# An antibody Fv against a Bacteroidales 5' nucleotidase

The target is an NT5C-type 5' nucleotidase from Bacteroidales, or possibly one domain of it.

Target sequence: MDEIPGLFANMKPMPGAIEAVRELQKHFDLYILSSVPWNNYSAPSDKVEWIRKNLDDVFHKRMIISHCKNLCKGDYLIDDREENGALDFEGEWIRFGNQRFHDWNSVVDYLYEQNGLL

The site lies near the target's C-terminus, chiefly on a helix and the loop before it. The binder is an antibody Fv with heavy and light variable domains.

Starting design: VH: EVQLLESGGGLVQPGGSLRLSCAASGFTFSDYSMSWVRQAPGKGLEWVSAIFAPTGSTYYADSVKGRFTISRDNSKNTLYLQMNSLRAEDTAVYYCAKINKALDYWGQGTLVTVSS VL: DIQMTQSPSSLSASVGDRVTITCRASQSIEKYLNWYQQKPGKAPKLLIYAASNLQSGVPSRFSGSGSGTDFTLTISSLQPEDFATYYCQQSYLFYLLTFGQGTKVEIK

The predicted pose of the binder on its target:
């Protein structure tokens, strides 16, 4: 039985991020879910430009910019911070950068194990 | 029908090296993460190392980090543990195990004895 | 590092007894706790994964419960083949697994 879990990610230019996203897109319905500094008017455009340059094949028209991330319904949220509604996300918040999820490989391995994709 | 068969154990001097093998059958080997677990005589279970699919990431217990290397050859359905700089406290039965949320299938183990 | 502490270290019981083994984690591991049975000279066998899910082929007299830091394995009516050593193991840190020290169940 094929299930396509919904996954939101706060993408930062970190080692392994592009490789992880390209692996995850094989089995997950992926979106960018990110916030921007309120007083930096260019930040939304900068994030779109970065995605178009690096990951347009994965995230074309799949970006959400929000300061209330818990308004989005999905199975997983990958985010290094609890702010902007991440703590209140109804699905599972995968806190990037903690002991459990210390790099993108650990996140990919976890998601595969949890969804029986191995 | 999952089968895991360890080999390569034996008697070795302190400071020596051994390579353990685990031949796998009855499942699609490349789809599953694998682990080594050891048990010293009369003692409990100690996790040693794991290698994850799909990333190939490797992880080690602190007691073996820098001395042991886990690897796999998916074309041969074989898991390996290269053990270097062996110490007396590495004496144990070494088990190969398949990871599927838990260690769901185990081999019979191979004995490594580190003694002068 | 997540330390797992089992109680008791050993126990003696008769066939038909209800046996309870506990496992305590040094921090919350949510439900990511597995139980294994090992008979002398044999490899361990998975009994229960994710605190309460019975592995295929394991008799229904085995059950697991708990979450967070405190977990219990229960054998509702001990059988002769159940005399063995039992280990808990956390998989919350799925890349840094740890086992409890074991509980030996012996014939009284």
């Amino acid at each position: 039985m094929d299930e396509i879990p919904g996954l939101f990610a706060n993408m930062k230019p970190m080692p392994g991020a592009i490789e992880a996203v390209r692996e995850l897109q094989k089995h997950f319905d992926l979106y960018i879910l990110s916030s921007v500094p309120w007083n930096n008017y260019s930040a939304p455009s900068d994030k779109v430009e970065w995605i178009r340059k690096n990951l347009d094949d994965v995230f074309h028209k799949r970006m959400i910019i929000s300061h209330c991330k818990n308004l989005c319904k999905g199975d997983y949220l990958i985010d290094d911070r609890e702010e902007n509604g991440a703590l209140d996300f109804e699905g599972e918040w995968i806190r990037f950068g903690n002991q459990r999820f210390h790099d993108w490989n650990s996140v990919v391995d976890y998601l595969y194990e949890q969804n029986g994709l191995l | 029908e999952v089968q895991l068969l360890e080999s390569g154990g034996g008697l070795v001097q302190p400071g020596g090296s051994l390579r353990l093998s685990c031949a796998a059958s009855g499942f699609t080997f490349s789809d599953y993460s694998m682990s080594w677990v050891r048990q010293a005589p009369g003692k409990g279970l100690e996790w040693v190392s794991a290698i994850f699919a799909p990333t190939g990431s490797t992880y080690y217990a602190d007691s073996v980090k820098g001395r042991f290397t886990i690897s796999r050859d998916n074309s041969k359905n074989t898991l390996y543990l290269q053990m270097n700089s062996l110490r007396a406290e590495d004496t144990a039965v070494y088990y190969c195990a398949k990871i599927n949320k838990a260690l769901d299938y185990w081999g019979q183990g191979t004995l490594v004895t580190v003694s002068s | 590092d997540i330390q797992m502490t089992q109680s008791p270290s050993s126990l003696s019981a008769s066939v038909g007894d209800r046996v309870t083994i506990t496992c305590r984690a040094s921090q919350s591991i949510e439900k990511y706790l597995n139980w294994y049975q090992q008979k002398p000279g044999k490899a361990p066998k998975l009994l229960i994964y994710a605190a309460s899910n019975l592995q295929s082929g394991v008799p229904s007299r085995f059950s697991g419960s708990g979450s967070g830091t405190d977990f219990t394995l229960t054998i509702s009516s001990l059988q002769p083949e159940d005399f063995a050593t039992y280990y808990c193991q956390q998989s919350y840190l799925f890349y840094l697994l740890t086992f409890g020290q074991g509980t030996k169940v012996e014939i009284k």

All structures and binding effects described here are computed, and none has been measured. Numbering runs sequentially along each chain. Binder residues are marked heavy or light, and unmarked residues belong to the target. Each variant is built on and compared with the parent, the best design so far.

## The CDR1 loops

Does heavy Y32M strengthen binding to the target? Heavy Tyr32, in CDR-H1, only grazes Leu118. Yes, the edit is predicted to strengthen binding, and this variant becomes the parent. The methionine makes no lasting contact with the target, so the contacts do not explain the gain.

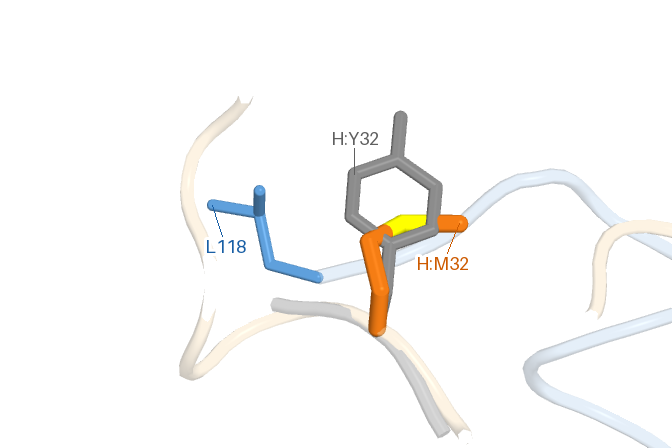
Heavy Y32M near Leu118, with the old side chain in gray, the new one in orange and target residues in blue. The close-ups each come from a single predicted structure, whose polar contacts are dashed; the text follows the consensus of the predictions, so the two can differ.

Is the light Y32L variant a stronger binder than the parent? Light Tyr32, in CDR-L1, rests against Arg100 and hydrogen-bonds to Tyr110. No, it is predicted to be far weaker and is set aside. No reliable bound arrangement emerges. Leucine has neither the hydroxyl nor the flat ring, and either loss could matter beside these polar neighbours.

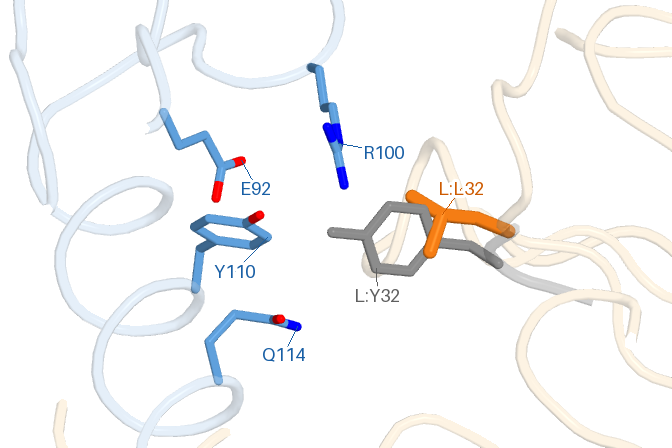
Light Y32L with Glu92, Arg100, Tyr110 and Gln114.

## The target's helix and the loop before it

Does the heavy T55F/light Y92W/light F94Q variant gain or lose affinity? Heavy Thr55, in CDR-H2, touches Asn105, Val108 and Asp109, hydrogen-bonding to the last. In CDR-L3, light Tyr92 lies against Arg100 with a backbone hydrogen bond, and light Phe94 meets Phe101, Ser106 and Tyr110. The variant loses a great deal of predicted affinity and is dropped. Its placement is uncertain. Crowding by larger rings or the loss of aromatic packing could be responsible, but the edits cannot be separated.

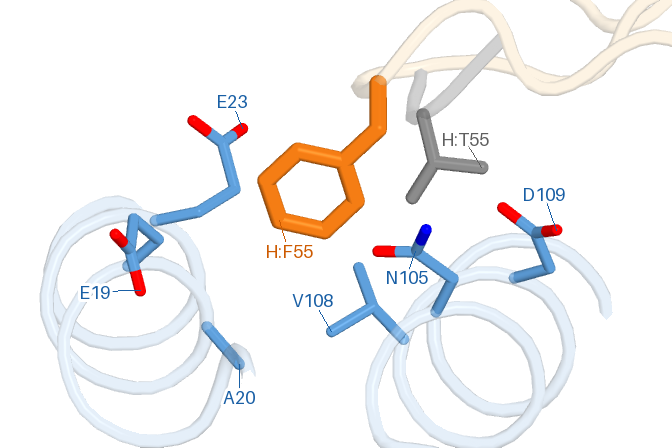
Heavy T55F with Glu19, Ala20, Glu23, Asn105, Val108 and Asp109.

True or false: with heavy P54L, does binding fall below the parent's? Heavy Pro54, in CDR-H2, fits against Glu23, Val108, Asp109 and Tyr112. True, predicted binding is far weaker, and the parent stays. The model finds no convincing way to dock the variant. Leucine reaches farther than the compact proline ring and probably lacks room against the helix.

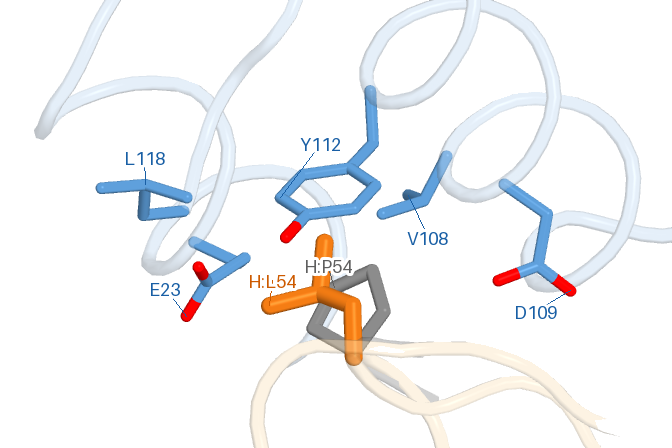
Heavy P54L with Glu23, Val108, Asp109, Tyr112 and Leu118.

Does heavy F52R strengthen binding? Heavy Phe52, in CDR-H2, lays its ring against Asp109. No, modelled binding gets much weaker, so the edit is discarded. There is no dependable complex to inspect. Although arginine could in principle pair with aspartate, the ring's shape and packing seem to count for more here.

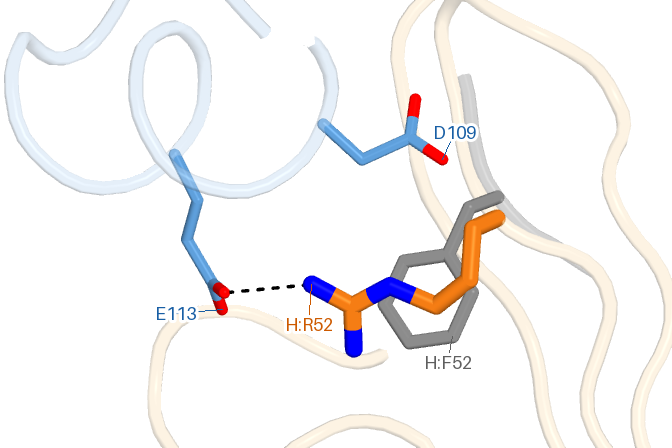
Heavy F52R with Asp109 and Glu113.

Is the heavy I99R variant a stronger binder than the parent? Heavy Ile99, in CDR-H3, makes only glancing contact with Glu113. Yes, it is predicted to be stronger, and it becomes the parent, carrying heavy Y32M along. The arginine forms a salt bridge with Glu113. Its length and positive charge probably let it engage a carboxylate to which isoleucine offers little.

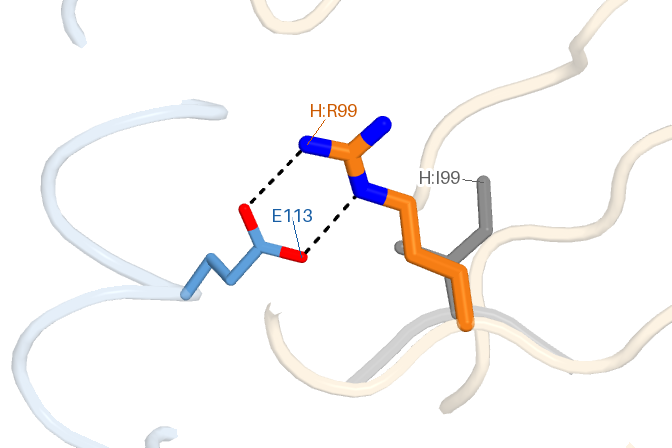
Heavy I99R with Glu113.

## CDR-L3 and the surrounding contacts

Does the light Y95L variant gain or lose affinity? Light Tyr95, in CDR-L3, leans on Arg100 and His102 and hydrogen-bonds to His102 and the backbone of Gln99. It loses predicted affinity and is not kept. Leucine only brushes Gln99, Arg100, His102 and Ser106, and light Leu93 loses its contact with Arg100. A branched, nonpolar side chain may be a poor match for this polar patch.

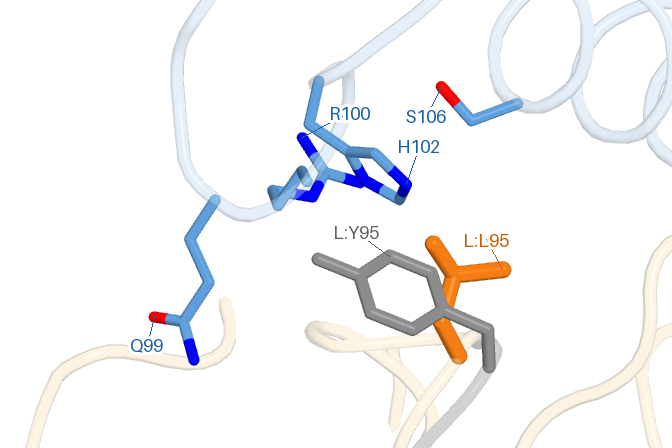
Light Y95L with Gln99, Arg100, His102 and Ser106.

True or false: with heavy D31R/light L93F/light F94D, does binding fall below the parent's? Heavy Asp31 touches Leu118, light Leu93 touches Gln99 and Arg100, and light Phe94 nestles among Arg100, Phe101, Ser106 and Tyr110. True, the variant is predicted to bind far less well and is dropped. It settles into no trustworthy position. Putting a charge among aromatic neighbours at light 94 is a plausible cause, though the other edits may contribute.

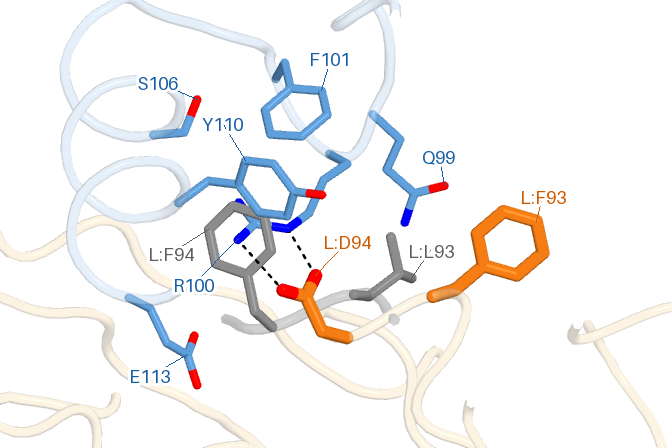
Light F94D/L93F with Gln99, Arg100, Phe101, Ser106, Tyr110 and Glu113.

Does heavy Y59W/heavy K101H/light Y32K strengthen binding? Heavy Tyr59, in CDR-H2, touches His102. Heavy Lys101, in CDR-H3, lies along Glu113 and Gln114 with a backbone hydrogen bond to Glu113, and light Tyr32 hydrogen-bonds to Tyr110. No, computed binding gets much weaker, and the parent stays.

The tryptophan still touches His102, the histidine meets Gln114 and bonds to its backbone, and the new lysine bonds to Tyr110 and Gln114. However, heavy 101 leaves Glu113, heavy Thr55 loses its backbone bond to Asp109, heavy Ser57 its bond to Asn105, and light Leu93 its contact with Arg100. These scattered losses may outweigh the new bonds, though no single edit can be blamed.

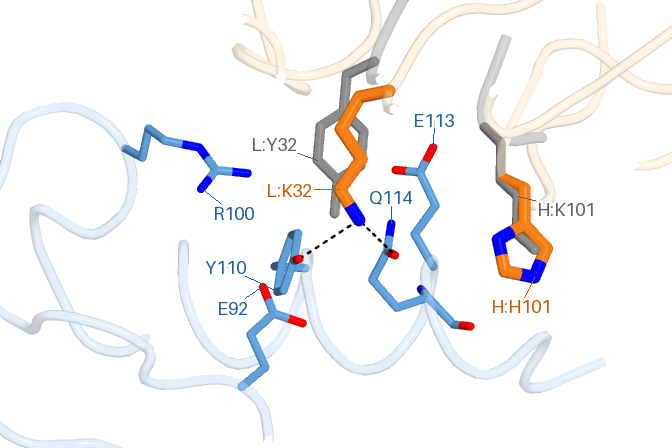
Light Y32K/heavy K101H with Glu92, Arg100, Tyr110, Glu113 and Gln114.

Is the light Y95S variant a stronger binder than the parent? Light Tyr95 still spans Gln99, Arg100 and His102. No, the two are predicted to be about equivalent, and the tyrosine is retained. Serine makes no persistent target contact, so the tyrosine's contacts appear dispensable. Leucine's penalty therefore probably comes from something it introduces, such as an awkward nonpolar shape.

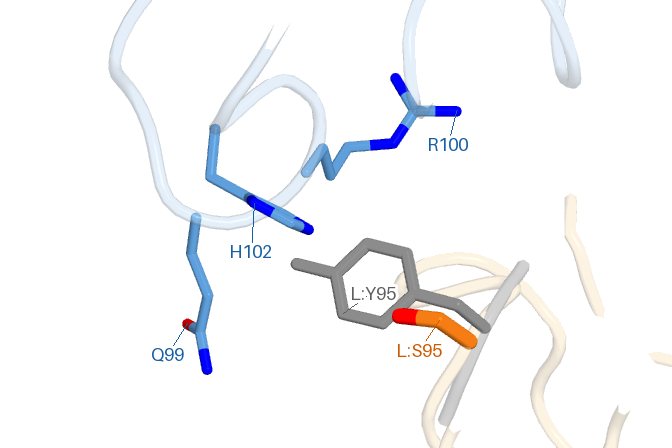
Light Y95S with Gln99, Arg100 and His102.

Does the heavy D31W/heavy P54I/light L93E variant gain or lose affinity? Heavy Asp31 contacts Leu118, heavy Pro54 contacts Val108 and Tyr112, and light Leu93 contacts Gln99 and Arg100. Predicted affinity falls sharply, and the variant is set aside. The model cannot place it with confidence. Isoleucine may crowd the helix as leucine seems to, but the accompanying edits leave the cause open.

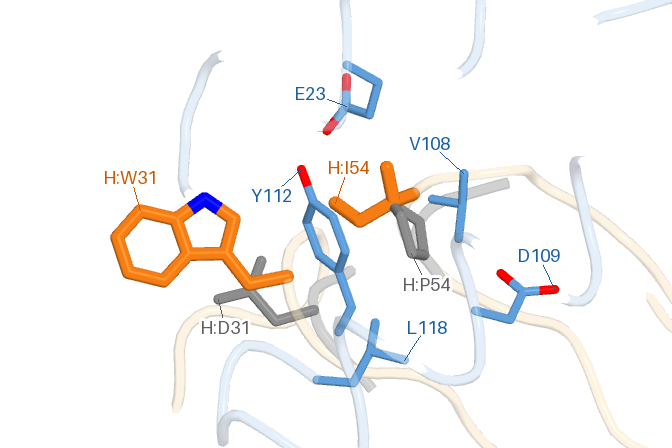
Heavy P54I/D31W with Glu23, Val108, Asp109, Tyr112 and Leu118.

## Around Asp109 and Arg100

True or false: with heavy T55S, does binding fall below the parent's? Heavy Thr55 sits against Asn105, Val108 and Asp109, bonding to Asp109 through both backbone and side chain. False, the variant is predicted to bind about as well, and the parent is unchanged. Serine preserves those bonds and the Asn105 contact but leaves Val108, while heavy Tyr59 gains a hydrogen bond to His102. Threonine's hydroxyl seems more important than its methyl group.

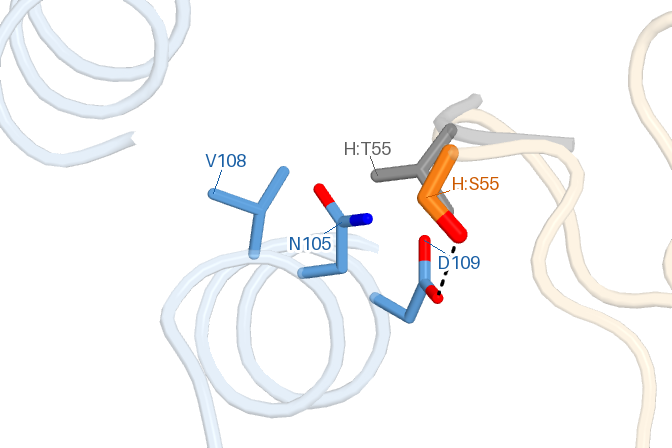
Heavy T55S with Asn105, Val108 and Asp109.

Does light Y92F strengthen binding? Light Tyr92 rests on Arg100 and makes a backbone hydrogen bond to it. No, predicted binding stays about the same, and the edit is not adopted. Phenylalanine keeps both interactions, which suggests that the ring and backbone do the work without help from the hydroxyl.

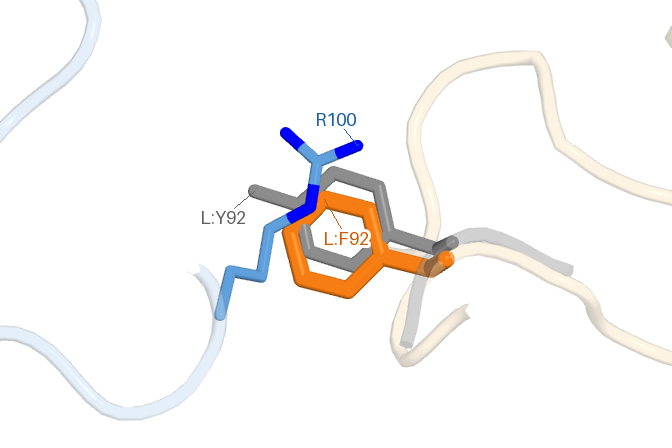
Light Y92F with Arg100.

Is the heavy P54V variant a stronger binder than the parent? Heavy Pro54 lies against Val108 and Tyr112. No, it is predicted to be weaker and is dropped. Valine keeps Tyr112 and reaches Glu23 and Leu118, but loses Val108. Its penalty is milder than leucine's, consistent with a tight spot where branched side chains fit poorly.

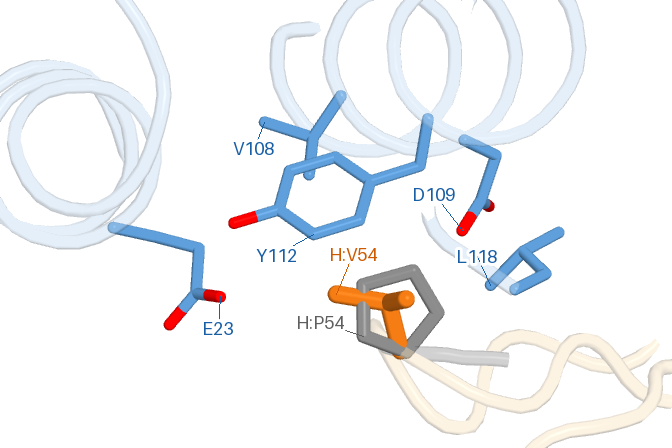
Heavy P54V with Glu23, Val108, Asp109, Tyr112 and Leu118.

Does the heavy F52S variant gain or lose affinity? Heavy Phe52 covers Asp109 with its ring. The predicted loss is large, and the phenylalanine stays. Serine and heavy Tyr59 both form hydrogen bonds to Asp109, and light Phe94 now touches it. Meanwhile, heavy Pro54 loses Val108, heavy Lys101 loses Gln114, and light Phe94 loses Phe101. Taken with the arginine result, this suggests that the ring helps seat the wider interface in a way that polar partners for Asp109 cannot.

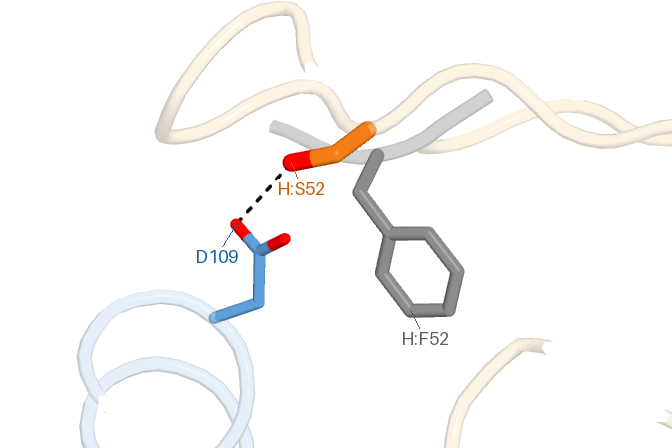
Heavy F52S with Asp109.

True or false: with heavy P54A/T58I/Y59T, does binding fall below the parent's? In CDR-H2, heavy Pro54 touches Val108 and Tyr112, heavy Thr58 has no stable target contact, and heavy Tyr59 touches His102. False, the variant is predicted to bind better, and it becomes the parent.

Alanine keeps only Tyr112, and neither heavy Ile58 nor heavy Thr59 holds a contact. Heavy Ser57 switches its hydrogen bond from Asn105 to Asp109. Light Tyr95 gives up Arg100 and the Gln99 backbone, moving against Ser106 and hydrogen-bonding to Asp109. Smaller residues at heavy 54 and 59 may let the loops close around Asp109, but the credit belongs to the combination.

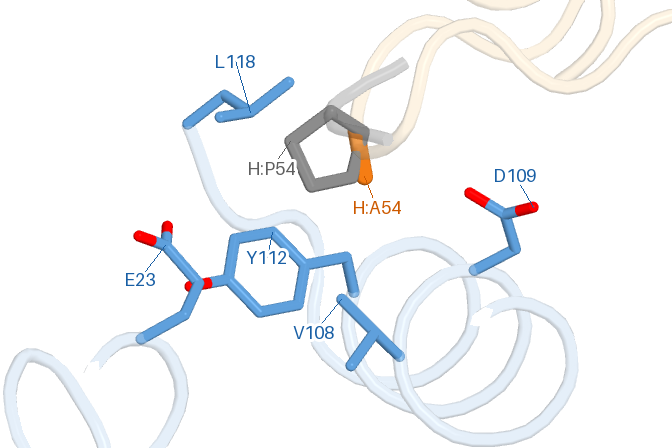
Heavy P54A with Glu23, Val108, Asp109, Tyr112 and Leu118.

Does heavy T55K/light Y32E/light L93H strengthen binding? Heavy Thr55 touches Asn105 and Val108 and bonds to Asp109, light Tyr32 lies against and bonds to Tyr110, and light Leu93 touches Gln99. No, predicted binding gets much weaker, and the parent stands. No credible docked structure results. Replacing two hydroxyl-bearing residues with charged ones may disrupt the fit, although none of these edits is tested alone.

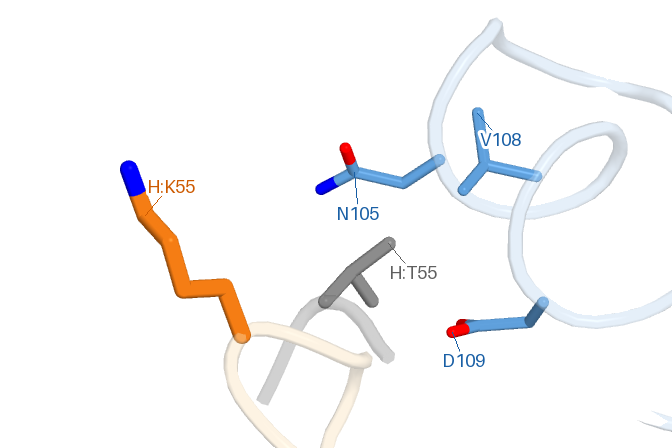
Heavy T55K, with the variant overlaid on the parent's pose, beside Asn105, Val108 and Asp109.

## What the target wants from a binder

The best design overall carries heavy Y32M/P54A/T58I/Y59T/I99R and an unchanged light chain. It is predicted to bind far better than the starting design, with moderate confidence in the modelled interface.

Final design: VH: EVQLLESGGGLVQPGGSLRLSCAASGFTFSDMSMSWVRQAPGKGLEWVSAIFAATGSITYADSVKGRFTISRDNSKNTLYLQMNSLRAEDTAVYYCAKRNKALDYWGQGTLVTVSS VL: DIQMTQSPSSLSASVGDRVTITCRASQSIEKYLNWYQQKPGKAPKLLIYAASNLQSGVPSRFSGSGSGTDFTLTISSLQPEDFATYYCQQSYLFYLLTFGQGTKVEIK

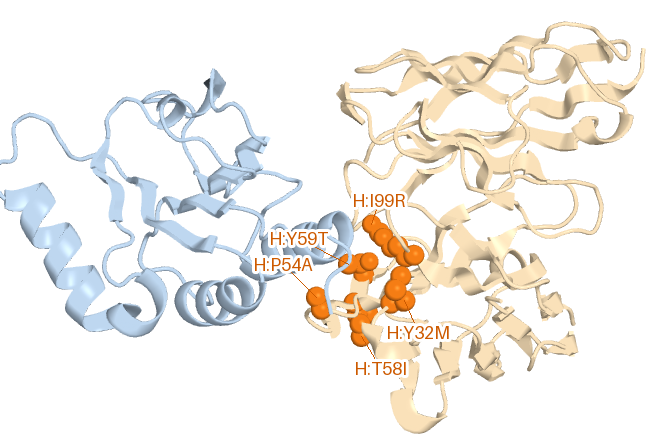
The whole final complex, with the target in pale blue, the binder in pale orange and side chains that differ from the start as orange spheres.

Along the helix, the predictions favor surrounding Asp109 with the ring of heavy Phe52 and with hydroxyl groups: threonine or serine at heavy 55, joined in the final design by heavy Ser57 and light Tyr95. Heavy 54, beside Tyr112, suits a compact residue, either proline or, alongside heavy T58I/Y59T, alanine. Glu113 favors the long, positive arginine at heavy 99, with heavy Lys101 bonding nearby. Methionine is preferred to tyrosine at heavy 32, for reasons the contacts leave unclear.

On the light chain, the predictions favor tyrosine at 32 against Tyr110, and tyrosine or phenylalanine at 92 against Arg100. Light Phe94 looks worth keeping beside Phe101 and Tyr110, though it is only ever changed along with other residues. Light 95 tolerates serine, at least before the heavy P54A/T58I/Y59T change.

The predictions argue against branched side chains at heavy 54, leucine at light 32 or 95, and trading the ring at heavy 52 for arginine or serine, even where a new charge pair or hydrogen bond looks possible.